Our target is an anti-sigma factor antagonist from Bacteroidota, or possibly one domain of it: MKITIDRTDEGFLVVLNGRVDTTNYNAFENSIAHLYNEKGAAIYLDCSGLDYISSSGLRIFLTLQKKVKVQGGMLKIFAMQPQIKEIFDISGFSSIFSIYPDYETAKHAG

Our starting binder is a nanobody: QVQLVETGGGLVQPGGSLRLSCTASGFDFSDAIMTWYRQAPGKQRELVAVILDDEGYTNYTDSVRGRFTISRDNTKNMVYLQMNSLKPEDTAVYYCNVAGNNSWGQGTQVTVSS

The predicted pose of the binder on its target:
Amino acid sequence: MKITIDRTDEGFLVVLNGRVDTTNYNAFENSIAHLYNEKGAAIYLDCSGLDYISSSGLRIFLTLQKKVKVQGGMLKIFAMQPQIKEIFDISGFSSIFSIYPDYETAKHAG
Amino acid sequence: QVQLVETGGGLVQPGGSLRLSCTASGFDFSDAIMTWYRQAPGKQRELVAVILDDEGYTNYTDSVRGRFTISRDNTKNMVYLQMNSLKPEDTAVYYCNVAGNNSWGQGTQVTVSS
């Protein structure tokens, strides 16, 4: 799994590539943990390269959502692959997360 | 290598029940998000139920909610689908899978007909 985080004019752009599972979810969380303290931050999570997510990986998404919201920010997910999006839809997590088809749509949403 | 074997299908009358079983291997089953899908003739495969690892979280598509129950046994690497109050529209080949995986087992046929 590869993750990059860049500061942008809109906030932070986080790009995920590969799998989030039991072998790497701690490394994933450690990479994003500094975002938990960004007051009022908009976090844009690019999931176009995310091929697989386990239960442990999903919990990190939930934790990030919760902690960013507590700091007055927002998490926006975009470009989720159809097979991953389907799991979020049936699980009810699509109503918890703000999910968009692409980065431009995510940037212009409220 | 993900391997999935579905069993327990059959012919049943409307209002009847079946319990499907899925034996899974080739991945870390205990942390996996497990699913059941179905595919009726001439239709796209649709996701009907999901279960997370050890938190007991489950959810269902609206057409089966209250009638189907997904469960798992992490000691046996098995996932189950208890199907009650079956209707003709439940007729399909049923598949289990791990979330995000693009490989499928043979599935198990469920036919609901009088």

We number each chain sequentially, without an antibody scheme. The site on the target combines a polar patch around Thr22, Ser54, Ser55 and Ser56 with hydrophobic helix residues, including Leu58, Ile87, Ile90 and Phe93. Tyr52, Arg59 and Glu86 also face the binder. All structures and binding effects here come from computation, and none is measured. We compare each mutant with the template, meaning the best design so far.

We begin with Asp53Gln in CDR2, where the aspartate forms a salt bridge with target Arg59 and a backbone hydrogen bond to target Ser55. The mutant's affinity is estimated to be lower than the template's. Glutamine keeps the backbone bond but only hydrogen-bonds to the arginine, and framework Tyr37 loses its bond to target Glu86. Either change could contribute.

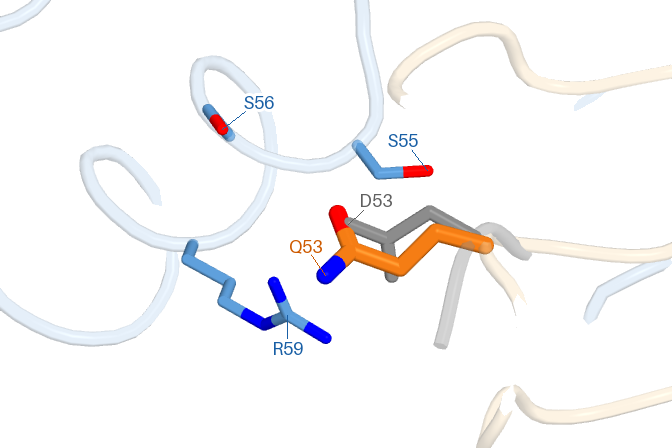
Asp53Gln beside target Ser55, Ser56 and Arg59, with the old side chain gray, the new one orange and target residues blue. Each close-up shows one of several predicted models, with close polar atoms joined by dashes; the text goes by what most predictions agree on, which may be fewer bonds.

Next door, Leu52Thr replaces a leucine resting against target Leu58 and Phe93. This mutant is predicted to bind far worse, and no reliable pose emerges. Threonine is probably too short and polar for that greasy surface.

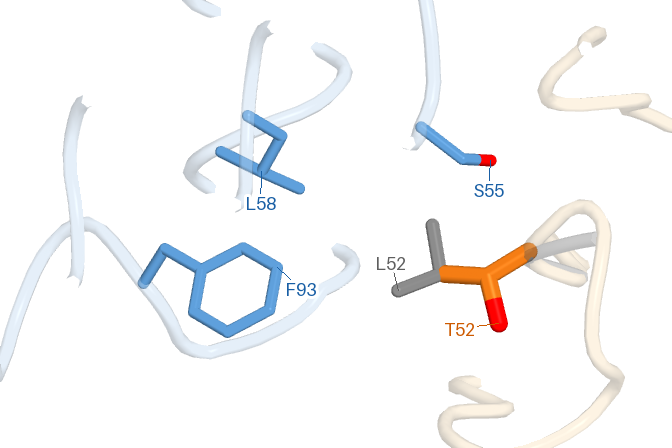
Leu52Thr overlaid on the template's pose, near target Leu58 and Phe93.

With Leu52Lys, at the same leucine, the computed affinity holds steady. The pose shifts, lysine only grazes target Ser91 and Phe93, and the binder's Ile33 and Tyr37 lose some packing. The long hydrocarbon stem may partly stand in for leucine.

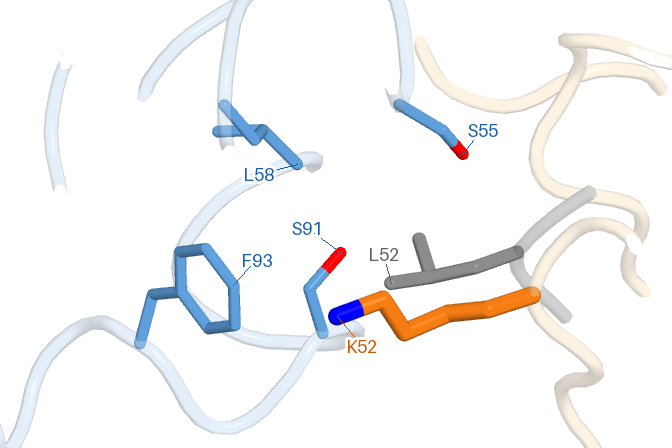
Leu52Lys near target Leu58, Ser91 and Phe93.

In CDR1, Asp31Leu replaces an aspartate that lies against target Thr22 and hydrogen-bonds to Ser54, Ser55 and Ser56 through side-chain and backbone atoms. Estimated affinity falls far below the template's, with no dependable pose. Leucine is similar in size but cannot accept hydrogen bonds, which likely dismantles the network.

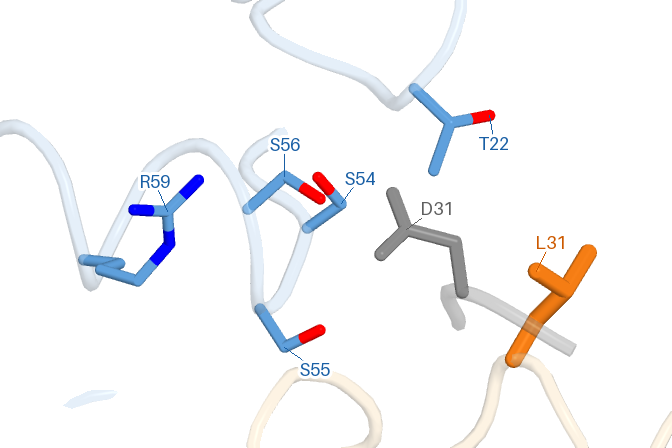
Asp31Leu among target Thr22, Ser54, Ser55 and Ser56.

Asp31Met/Val50Leu changes that aspartate along with a CDR2 valine touching target Ile90 and Ser91. We predict much weaker binding, and the pose is again uncertain. Losing the aspartate could be enough, so we cannot judge Leu50 separately.

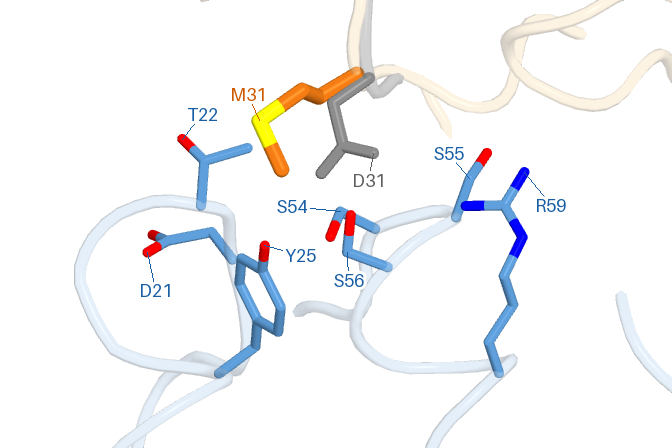
Asp31Met overlaid on the template's pose, near target Thr22 and Ser54 to Ser56.

Glu55Ser alters a CDR2 residue that makes no consistent contact with the target. Modelled affinity is about unchanged. Serine makes none either, which suggests little rests on this side chain. We still have our original template.

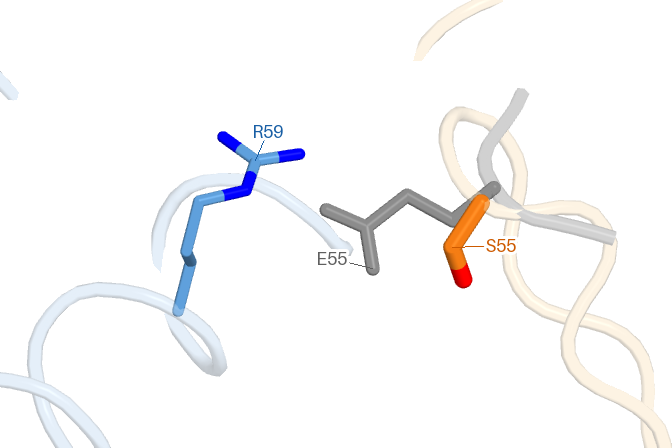
Glu55Ser with target Arg59.

Over in CDR3, Val98Asn replaces a valine leaning on target Tyr52. Affinity is estimated to be far higher than the template's. Asparagine preserves the packing and adds a hydrogen bond to that tyrosine. A tyrosine offers both a ring and polar groups, and a compact amide apparently makes use of both. This mutant becomes the template.

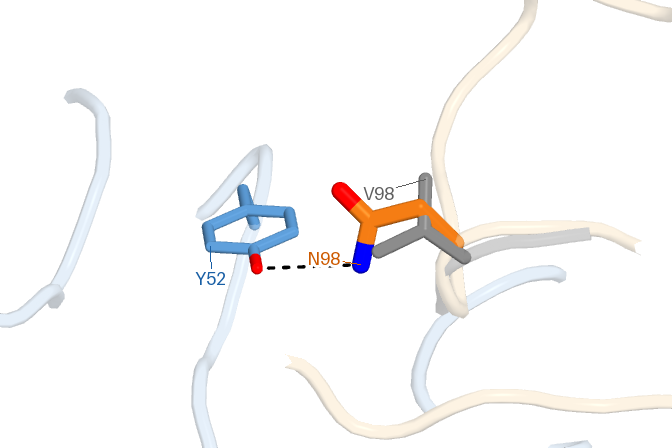
Val98Asn against target Tyr52.

Gly100Asn adds a side chain where CDR3 just brushes target Asp51 and Gln83. The mutant is expected to bind worse. Asparagine reaches target Tyr52 and bonds to the backbone of target Ile53, but the pose moves, and the binder's Tyr37 and Leu47 lose contact with target Glu86. The rearrangement seems to cost more than the new contacts return.

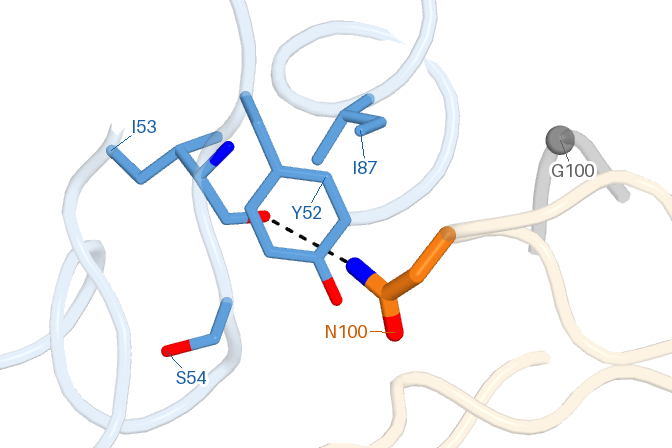
Gly100Asn near target Tyr52 and Ile53, with the old binder overlaid on the new pose.

Asp31Thr/Ile33Leu changes the aspartate at the serine patch and an isoleucine touching target Ser54, Ser55 and Ile87. Predicted affinity declines steeply, leaving no trustworthy pose. Threonine's hydroxyl may be a poor substitute for a carboxylate, though the swap at 33 could share the blame.

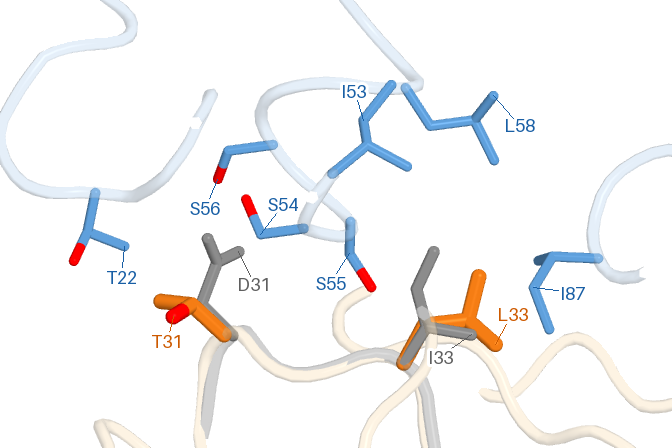
Asp31Thr/Ile33Leu overlaid on the template's pose, near target Ser54 to Ser56 and Ile87.

Asn59Gly removes a CDR2 side chain that contacts target Ile90 and hydrogen-bonds to its backbone. Estimated affinity rises above the template's. Glycine makes only glancing contact, while the binder's Leu47 gains target Ile87, its Leu52 gains Phe93, and its Tyr57 lets go of Ser91. Perhaps the extra room lets the hydrophobic surfaces settle together. We carry Gly59 forward.

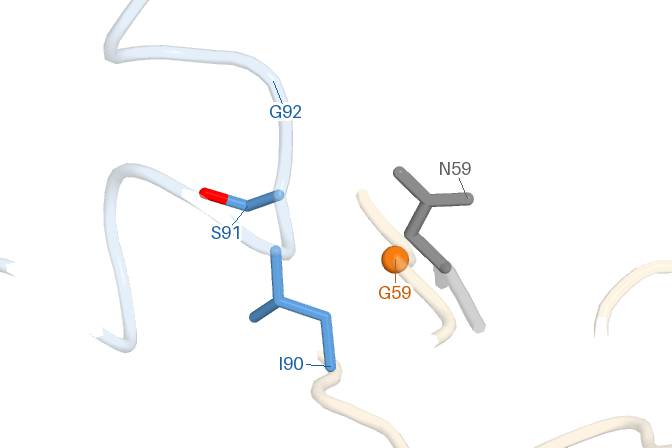
Asn59Gly beside target Ile90, Ser91 and Gly92.

In Tyr57Ile/Asn98Tyr, the outgoing tyrosine sits on target Phe93, and the asparagine bonds to target Tyr52. The mutant is modelled as binding worse. Both replacements still touch those partners, but the hydrogen bond disappears and the binder's Ala99 leaves target Ile87. The missing bond is a plausible cause, although neither swap is isolated.

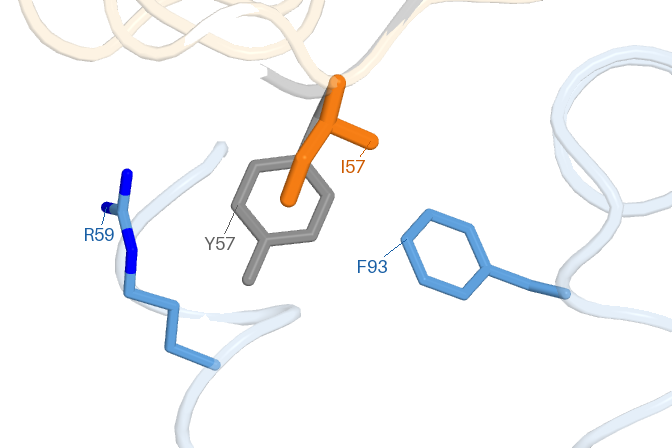
Tyr57Ile near target Arg59 and Phe93.

Asp53Glu/Asn98Ile changes the residues paired with target Arg59 and Tyr52, respectively. Computed affinity drops sharply. Glutamate retains the salt bridge, whereas isoleucine touches the tyrosine without a hydrogen bond. Suspicion again falls on position 98, though the longer acid may also cost something.

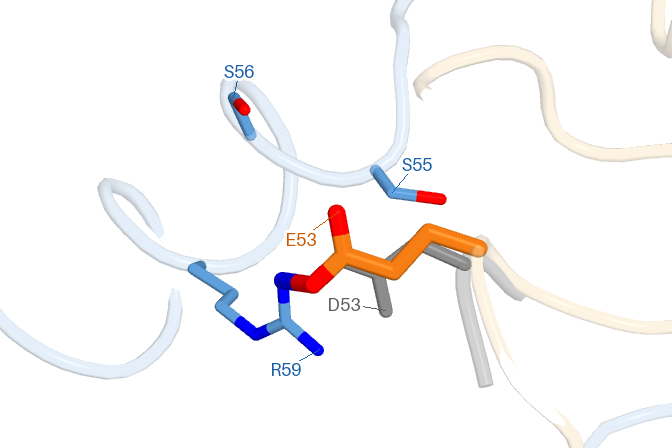
Asp53Glu beside target Ser55, Ser56 and Arg59.

Tyr57Gly/Gly59Tyr removes the ring touching target Phe93 and puts one where glycine skims target Ile90 and Ser91. Affinity is estimated to be much lower than the template's. Gly57 has no lasting contact, and Tyr59 lies against Ile90 and Ser91 while the binder's Val50 loses Ser91. The binder's Glu55 also gains a salt bridge to target Arg59. Lost packing at 57, crowding at 59, or both may outweigh it.

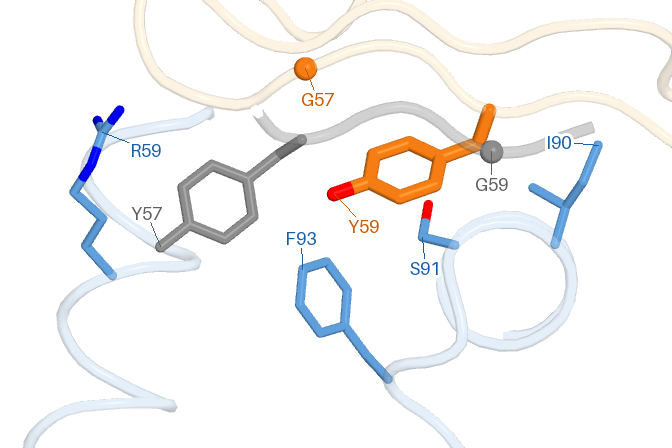
Tyr57Gly/Gly59Tyr near target Arg59, Ile90, Ser91 and Phe93.

Leu52Ile/Asp53Arg replaces the leucine on target Phe93 and the aspartate paired with target Arg59. This mutant is predicted to bind better. Isoleucine reaches both Leu58 and Phe93 on the target, and the binder's Thr35 picks up Ile87. Arg53 keeps the backbone bond to target Ser55 but gives up the salt bridge, which is evidently dispensable here. Improved packing may explain the gain, but we cannot divide the credit. Both swaps enter the template.

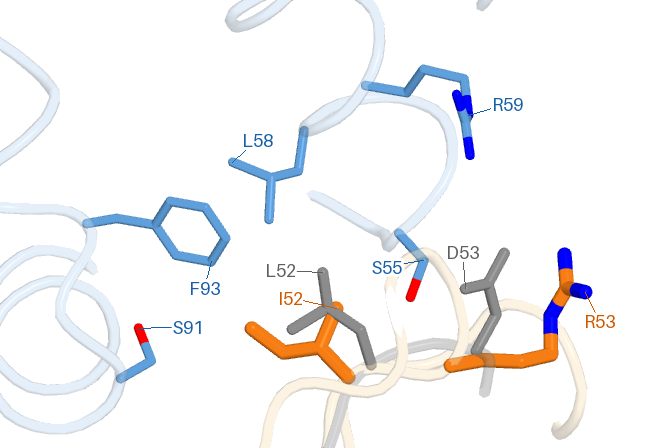
Leu52Ile/Asp53Arg near target Ser55, Leu58, Arg59 and Phe93.

Asp54Ala trims a CDR2 residue in marginal contact with target Arg59. Expected affinity stays about level. Alanine has no regular partner, so that contact probably contributes little, and we keep the template.

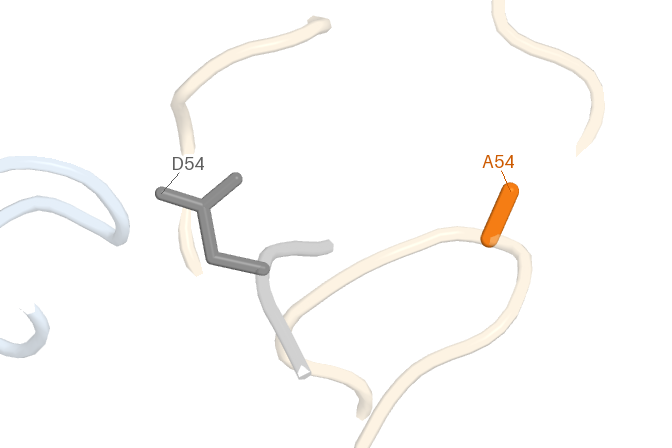
Asp54Ala with the old binder overlaid on the new pose, and no target residue close enough to draw.

Gly59Asn restores the original side chain where glycine lightly touches target Ile90 and Ser91. Estimated affinity is lower than the template's. The hydrogen bond to the Ile90 backbone returns, as does the one from framework Tyr37 to target Glu86. However, the binder's Thr35 and Leu47 lose target Ile87, and its Val50 loses Ser91. Close packing again appears to matter more than these bonds.

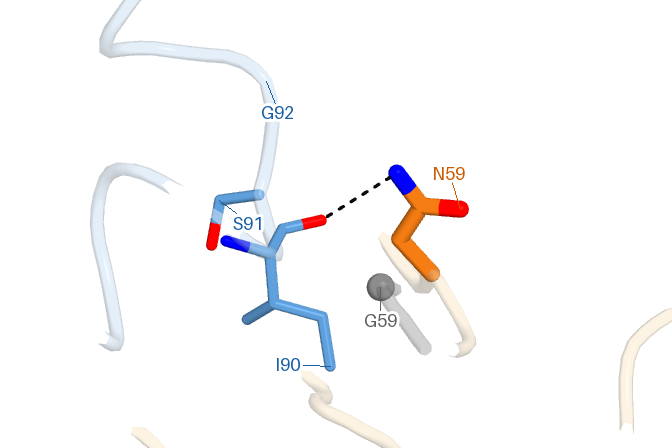
Gly59Asn beside target Ile90, Ser91 and Gly92.

Ile33Trp/Asn98Tyr enlarges the residue lying on target Ser54 and Ser55 and the one bonded to target Tyr52. We predict far weaker binding. Tryptophan spreads across the target from Ile53 to Phe88 and hydrogen-bonds to Ser55, but the binder's Asp31, Thr35 and Ile52 each lose a contact, and Tyr98 lacks the bond to Tyr52. The bulky ring may displace its neighbors, compounding that loss.

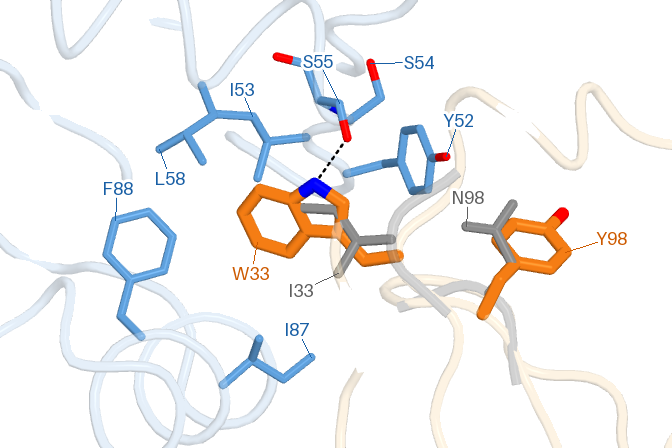
Ile33Trp/Asn98Tyr near target Tyr52, Ser54, Ser55, Leu58, Ile87 and Phe88.

The best design overall carries Leu52Ile/Asp53Arg/Asn59Gly/Val98Asn. Its interface is modelled with confidence, and it is predicted to bind far better than the starting nanobody.

Here is its sequence: QVQLVETGGGLVQPGGSLRLSCTASGFDFSDAIMTWYRQAPGKQRELVAVIIRDEGYTGYTDSVRGRFTISRDNTKNMVYLQMNSLKPEDTAVYYCNNAGNNSWGQGTQVTVSS

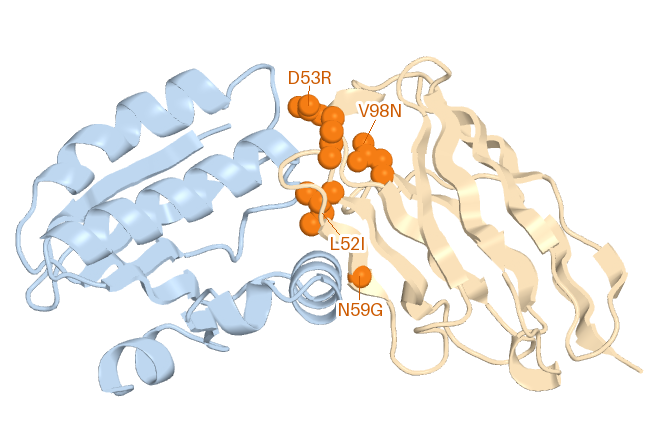
The final complex, with the target pale blue, the binder pale orange and the changed side chains as orange spheres.

So what does this target want? The predictions favor two polar anchors on the binder: Asp31 in the target's serine patch, and Asn98 packing and hydrogen-bonding against target Tyr52. They also favor close hydrophobic contact, with binder Ile52 on Leu58 and Phe93, Tyr57 on Phe93, and Thr35, Leu47, Val50 and Ala99 along the helix bearing Ile87 and Ile90. Glycine at binder position 59 seems to make room for that fit. Position 53 keeps its backbone bond to target Ser55 and need not be acidic, at least alongside Ile52, while 54 and 55 tolerate the smaller residues tried.

The predictions argue against replacing either anchor, putting a short polar residue at 52, or adding bulk at 59 or 100. Tryptophan at 33 is suspect too, though it is tested only in a pair. Here an extra contact is often a poor bargain when it disturbs the packing around it.